# Tuning a minibinder against the bacterial protein GX774_09790

The target was the bacterial UPF0235 protein GX774_09790: MKRNVHKPADGAATALLRVRVQPRASRSEITGWREGVLQVRLTAPPVEGAANAACTELLADTLKVAKSAITLVAGAKAREKSFRITGLTQAEAERRLNLILG

The starting design was an 82-residue minibinder: SLEEKYEEKGREIGEAVRQVLRRGQMTPEEVVRFLEGVVEEIPSRRLRRRFLSVLLEEVSKGVDREILRRLARLIYEKFLAQ

Modelled complex:
């Protein structure tokens, strides 16, 4: 049987991010790292759906991935949120975030 | 069921944890800090234990034995010894 030399995608590139959100900011921006947690300001009010959507959108834009590549895995009702990102390795995600932070 | 929900979550996050550890891109300590937010939302001690057990099984499929042992020790100390 010759048809299965295809390697399955093994552990597609992935990254894990903890984010702390400050809502009601004057503008949306990533401001830095604090003890491994990405600090993010959002103009969105502290309402669950609005903050979650705004955070996902900012991360997608910053990381240059589709919104569908970003999954909120914890913190839907909290300011500390945990995300899984597919399509990027941890090192690449951190590199892109650090370029923004200068 | 809730048990199935947290077993699936354990596998999904476990797969991601395995990859970041296998690539050496996160330390076990960093993984535990990430897991704090996830575990906090799990409603019972029994479901937390089930989630973490399944997660560790998934991680064990592809990381070095010493890294796995350190991760398991940190998970026990942080989340299960209470």

The site was mostly a face of strands, including target Thr14 to Arg18, Val73, Ala74 and Ser82 to Arg84, with a helix bearing Gln90 and Ala91 at one side. The binder covered it with its first two helices and the loop between them.

All structures and binding effects described here were predicted by computer, and none was measured. Each mutant was made from the incumbent, the best design up to that point, and compared with it. Replacements always refer to the binder.

## Mutant 1: Arg23 to Leu and Glu41 to Asn

Replacing Arg23 with Leu and Glu41 with Asn was expected to hurt binding badly. In the incumbent, Arg23 on the first helix rested against target Thr89, while Glu41 on the second lay on target Ala74 and hydrogen-bonded to the Gly75 backbone. Shorter side chains may have fallen short of these partners, but the mutant had no reliable bound structure to check.

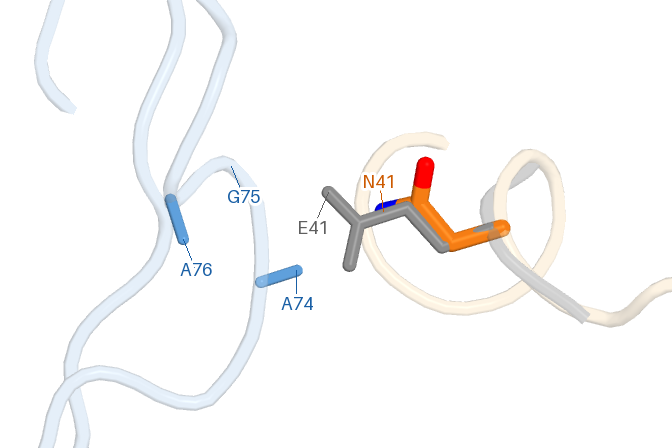
Glu41 to Asn overlaid on the incumbent's pose, with the old side chain gray, the new one orange and target Ala74, Gly75 and Ala76 blue. Dashes in these pictures mark polar contacts in a single prediction; the description keeps to bonds found in a majority of the models.

## Mutant 2: Met26 to Arg

Changing Met26 to Arg was expected to make little difference. This loop residue had touched target Leu16 and Gln90. Arginine kept Gln90, left Leu16 and formed a salt bridge with target Glu94, perhaps an even trade of hydrophobic contact for charge pairing. Met26 stayed.

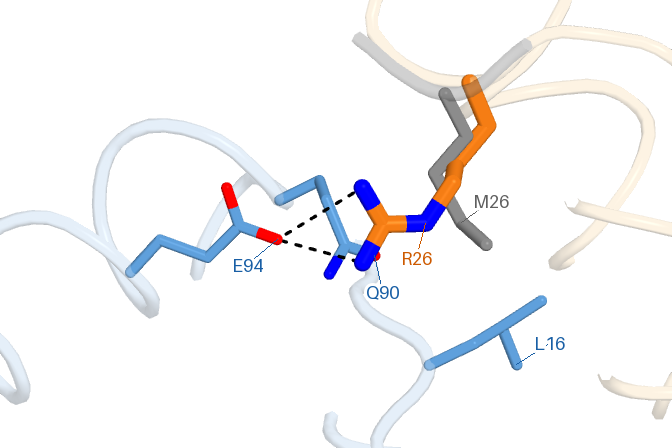
Met26 to Arg, with target Leu16, Gln90 and Glu94.

## Mutant 3: Ile13 to Phe

Ile13 to Phe was expected to hurt severely. The isoleucine, on the first helix, had nestled against target Val73, and with phenylalanine the binder could not be placed with confidence. A rigid aromatic ring was probably too bulky for that spot.

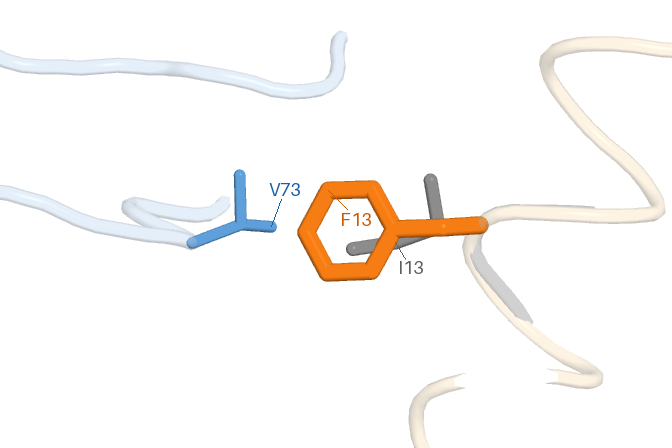
Ile13 to Phe overlaid on the incumbent's pose, beside target Val73.

## Mutant 4: Phe34 to Ala and Glu41 to Gln

Together, Phe34 to Ala and Glu41 to Gln were expected to hurt greatly, and no dependable complex emerged. From the second helix, Phe34 had spread across target Leu16, Leu17, Arg18 and Ser82, a surface alanine's methyl group could hardly cover. Glutamine preserved Glu41's length but removed its charge. Either change could have been responsible.

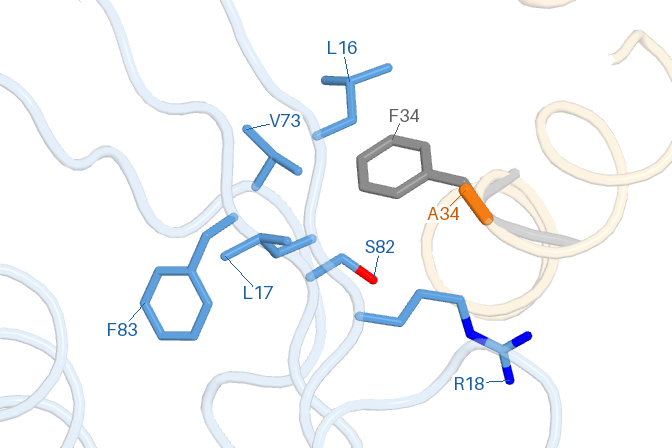
Phe34 to Ala overlaid on the incumbent's pose, with target Leu16, Leu17, Arg18, Val73, Ser82 and Phe83.

## Mutant 5: Val17 to Ala

Val17 to Ala was expected to help, and this mutant became the incumbent. Both residues only grazed target Leu16. Nearby, binder Ala16 gained contact with target Thr14, while binder Gln19 lost contact with target Gly11. Alanine favors helices more than valine does, and its smaller size may have let the first helix settle differently.

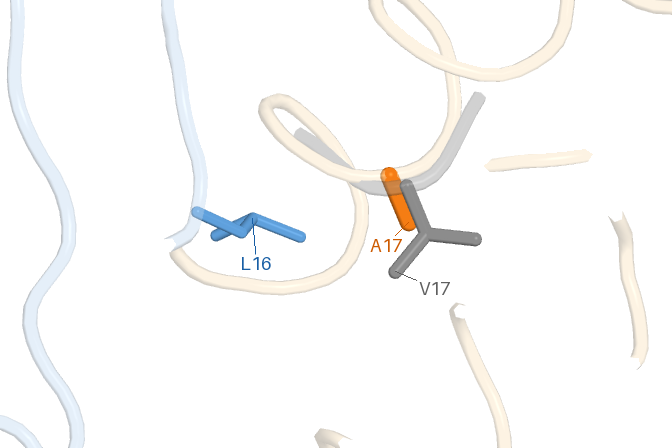
Val17 to Ala, next to target Leu16.

## Mutant 6: Asp64 to Ser

Asp64 to Ser was expected to hurt substantially. Neither residue made lasting contact with the target from this distant loop, yet binder Arg23 left target Thr89, and binder Gln25 lost its hydrogen bond to the target Ala91 backbone. The aspartate may have supported the binder's fold, though the contacts did not reveal how.

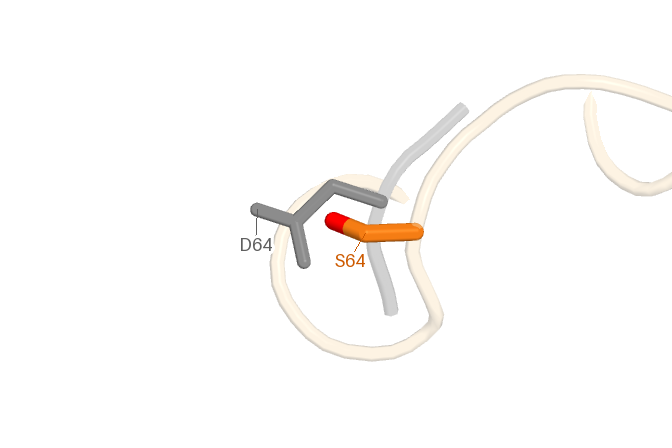
Asp64 to Ser, with no target residue close enough to be drawn.

## Mutant 7: Ala16 to Asp and Arg23 to Ile

Pairing Ala16 to Asp with Arg23 to Ile was expected to hurt a great deal. Aspartate kept alanine's contacts with target Thr14, Leu16 and Arg84 and added a salt bridge to Arg84. Isoleucine, however, lost Arg23's contact with target Thr89 and its hydrogen bond to the target Ala12 backbone. Binder Glu12, Gln19 and Gln25 also shed contacts. Those losses, or the cost of burying a charge beside target Leu16, may have outweighed the gains.

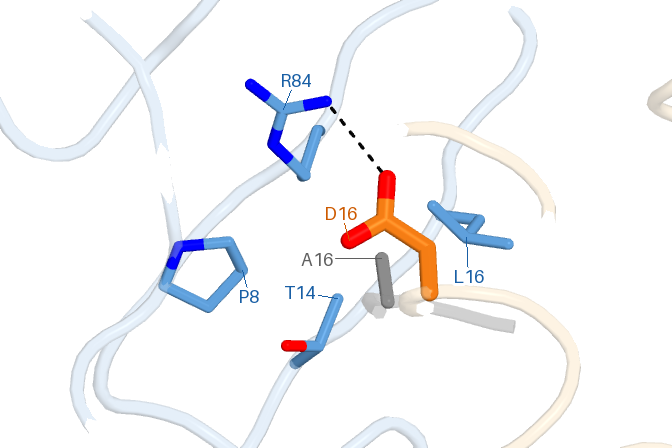
Ala16 to Asp, with target Pro8, Thr14, Leu16 and Arg84.

## Mutant 8: Lys9 to Arg and Gln25 to Leu

Lys9 to Arg combined with Gln25 to Leu was expected to hurt heavily, leaving the binding mode unresolved. Lys9, on the first helix, had hydrogen-bonded to the target Val73 backbone, and the loop residue Gln25 to the backbone of target Gln90 and Ala91. Leucine's side chain cannot form such bonds and arginine has a different geometry, so both attachments may have suffered.

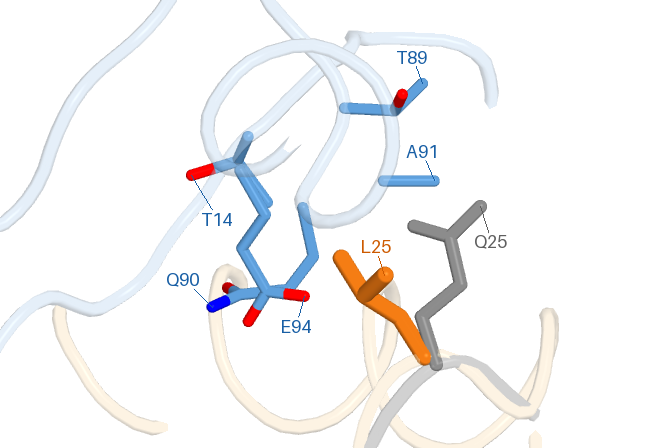
Gln25 to Leu overlaid on the incumbent's pose, with target Thr14, Thr89, Gln90, Ala91 and Glu94.

## Mutant 9: Arg18 to Asn

Changing the binder's Arg18 to Asn was expected to hurt. Neither side chain engaged the target consistently, but binder Arg23 slipped off target Thr89, and Gln25's hydrogen bond to target Ala91 disappeared. Asparagine is a poor helix former and may have unsettled the end of the first helix.

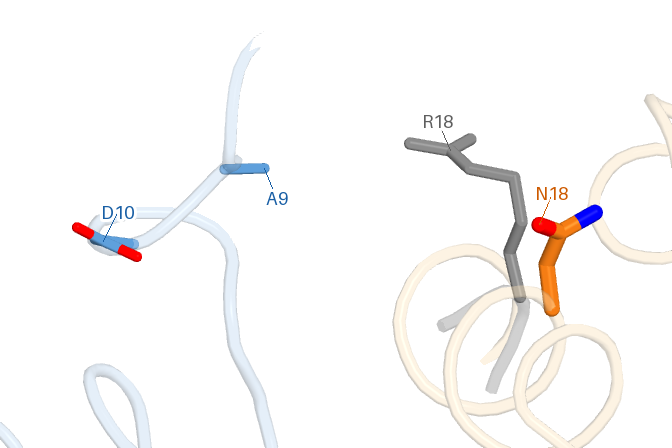
Binder Arg18 to Asn, near target Ala9 and Asp10.

## Mutant 10: Arg18 to Met and Gly37 to Lys

Binder Arg18 to Met, together with Gly37 to Lys, was expected to help, and both replacements joined Ala17 in the new incumbent. Methionine, like the arginine before it, had no stable target partner. Gly37 had only brushed target Ala74, whereas lysine lay against it. The added packing and a firmer second helix were plausible reasons, but the two replacements' contributions could not be separated.

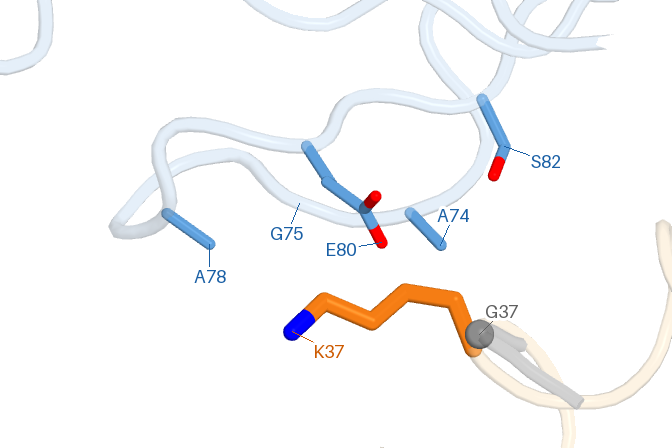
Gly37 to Lys, with target Ala74, Gly75, Ala78, Glu80 and Ser82.

## Mutant 11: Arg33 to Met

Arg33 to Met was expected to hurt sharply. Arg33, on the second helix, had sat close to the target's Arg18, so removing one positive charge might have eased repulsion. Instead, the mutant found no convincing position on the target. The incumbent's contacts did not explain this.

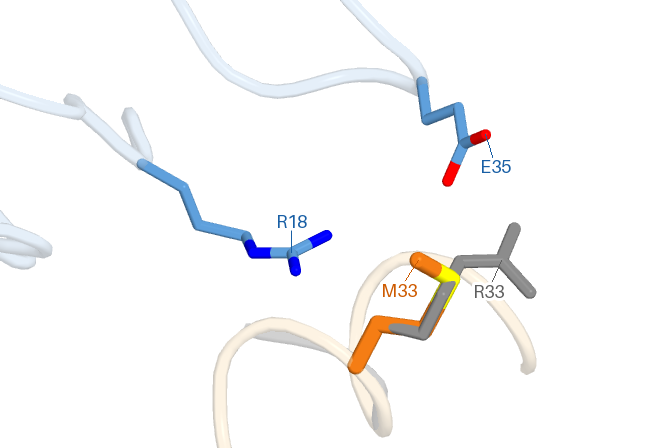
Arg33 to Met overlaid on the incumbent's pose, with target Arg18 and Glu35.

## Mutant 12: Arg23 to Lys and Lys37 to Pro

With Arg23 changed to Lys and Lys37 to Pro, the replacements were expected to hurt considerably. Lys23 kept the charge but scarcely reached target Thr89. Position 37 exchanged target Ala74 for target Arg18, which also gained a backbone hydrogen bond from binder Arg33 and a salt bridge with binder Glu36. Proline lacks the backbone hydrogen that a helix needs and may have distorted this one.

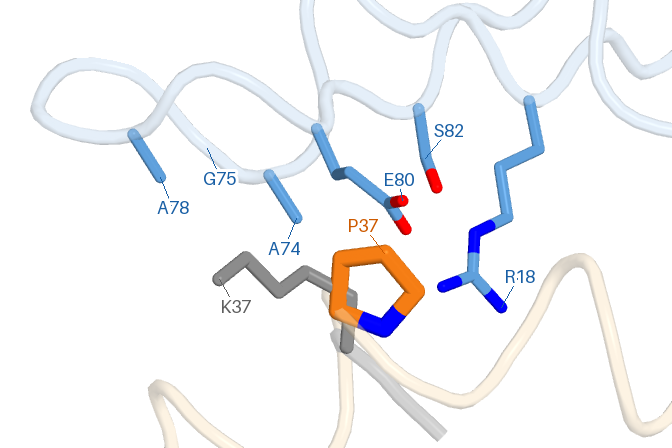
Lys37 to Pro, with target Arg18, Ala74, Gly75, Ala78, Glu80 and Ser82.

## Mutant 13: Glu12 to Gln and Glu41 to Asp

Glu12 to Gln plus Glu41 to Asp was expected to hurt badly, and the bound arrangement became uncertain. Neutral glutamine could not reproduce the salt bridge from Glu12, on the first helix, to target Arg84. Aspartate retained Glu41's charge but, being a carbon shorter, may have missed the target Gly75 backbone.

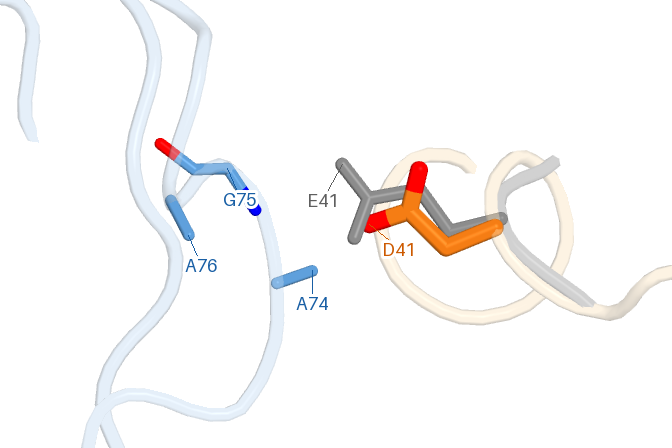
Glu41 to Asp overlaid on the incumbent's pose, with target Ala74, Gly75 and Ala76.

## Mutant 14: Gln25 to Met and Glu41 to Leu

Replacing Gln25 with Met and Glu41 with Leu was expected to hurt severely. No trustworthy complex was obtained. Both original residues had combined packing with hydrogen bonds to target backbone, Gln25 at Gln90 and Ala91 and Glu41 at Gly75. Hydrophobic substitutes could presumably offer only the packing.

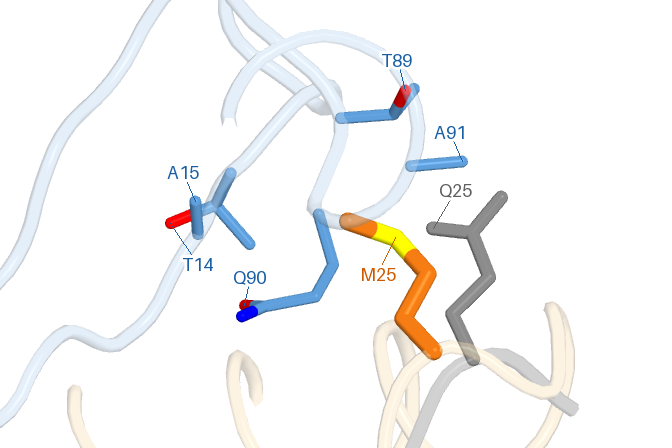
Gln25 to Met overlaid on the incumbent's pose, with target Thr14, Ala15, Thr89, Gln90 and Ala91.

## Mutant 15: Gln19 to Asn and Phe34 to Ala

Gln19 to Asn alongside Phe34 to Ala was expected to hurt greatly, again without a well-defined complex. Gln19 had leaned on target Thr14, and Phe34's footprint now included target Val73 and Phe83. Losing the ring seemed the likelier cause, although both mutants with Ala34 carried a second replacement.

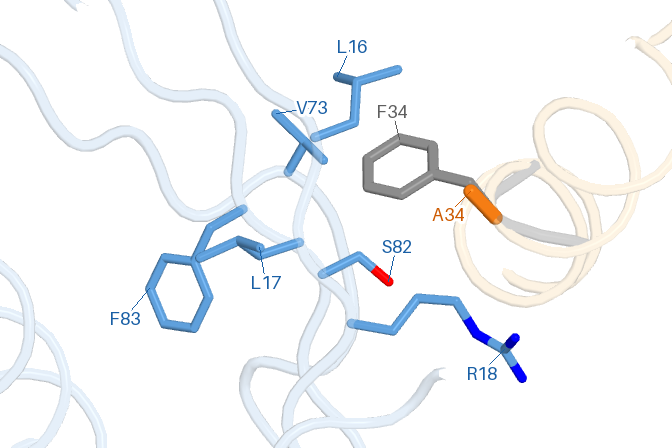
Phe34 to Ala overlaid on the incumbent's pose, among target Leu16, Leu17, Arg18, Val73, Ser82 and Phe83.

## Mutant 16: Gln25 to Gly and Lys37 to Phe

The combination of Gln25 to Gly and Lys37 to Phe was expected to hurt substantially. Glycine gave up the hydrogen bonds to target Gln90 and Ala91 and only skimmed Gln90. Phe37 lay against target Arg18 and Glu80 instead of Ala74. Binder Val20 gained contact with target Thr14 and Leu16, but the new packing apparently could not make up for what was lost.

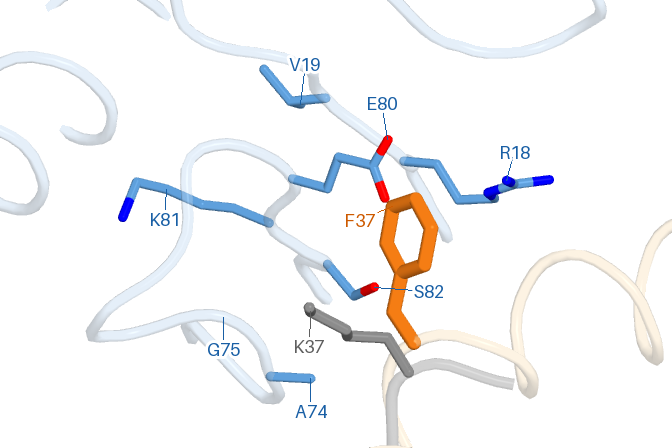
Lys37 to Phe, with target residues including Arg18, Ala74, Glu80 and Ser82.

## Mutant 17: Glu12 to Asp and Ile13 to Leu

Glu12 to Asp with Ile13 to Leu was expected to leave binding about the same, so the incumbent stood. The shorter aspartate lost the salt bridge and hardly touched target Arg84. Leucine kept the contact with target Val73 and also reached Arg84. One change may have offset the other, or both may have mattered little.

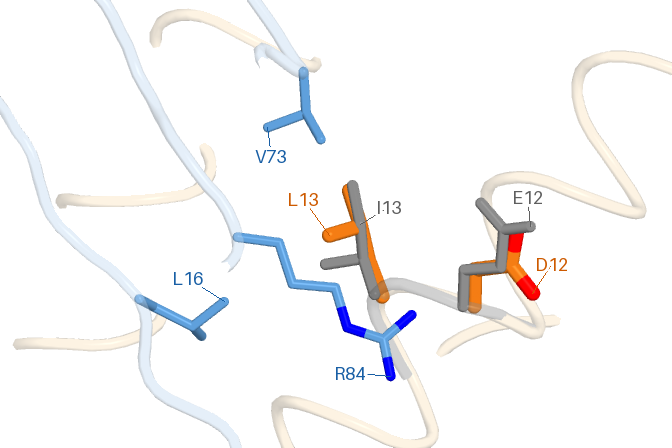
Ile13 to Leu and Glu12 to Asp, with target Leu16, Val73 and Arg84.

## Mutant 18: Ile13 to Ala and Glu41 to Asp

Ile13 to Ala and Glu41 to Asp were jointly expected to hurt heavily, and the binder's placement was unreliable. Alanine probably left a gap beside target Val73, while aspartate may again have been too short to reach the target Gly75 backbone.

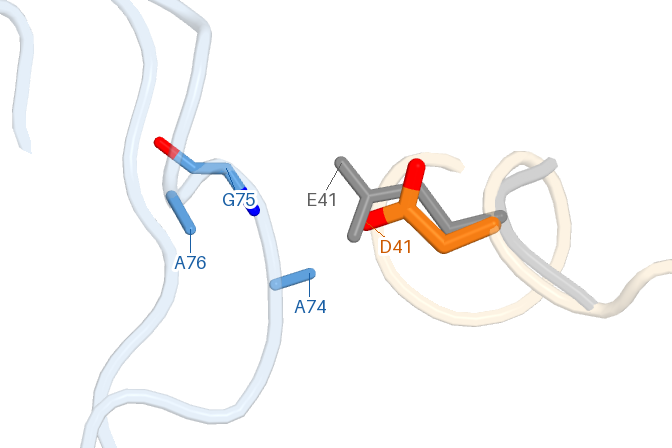
Glu41 to Asp overlaid on the incumbent's pose, beside target Ala74, Gly75 and Ala76.

## The final design

Mutant 10 was the best overall, carrying Val17 to Ala, Arg18 to Met and Gly37 to Lys. Its interface was modelled with confidence, and it was predicted to bind far better than the starting design.

Its sequence was: SLEEKYEEKGREIGEAAMQVLRRGQMTPEEVVRFLEKVVEEIPSRRLRRRFLSVLLEEVSKGVDREILRRLARLIYEKFLAQ

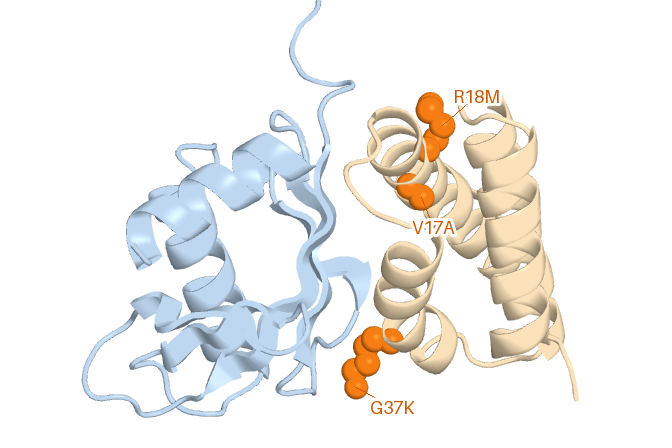
The whole final complex, with the target pale blue, the binder pale orange and the side chains that differ from the start as orange spheres.

## What this target wants from a binder

On the strand face, the predictions favored an aromatic ring at binder position 34 and a medium-sized aliphatic residue at 13 against target Val73, where Leu was tolerated alongside Asp12 but Phe was not. The best design also had a small Ala16 against target Leu16 and Lys37 along target Ala74.

Around that center, they favored long polar side chains: Lys9, Gln25 and Glu41 bonding to target backbone, and Arg23 lying on target Thr89. Every mutant that altered one of these was predicted to bind far worse, though always with a second replacement present. Position 26 accepted either Met or Arg.

Residues with little direct packing mattered too. The predictions favored helix-friendly Ala17 and, in company with Lys37, Met18, as well as keeping Arg33 and Asp64. They argued against Asn at binder position 18 and, less directly, against proline in the second helix or giving up established contacts for a new salt bridge.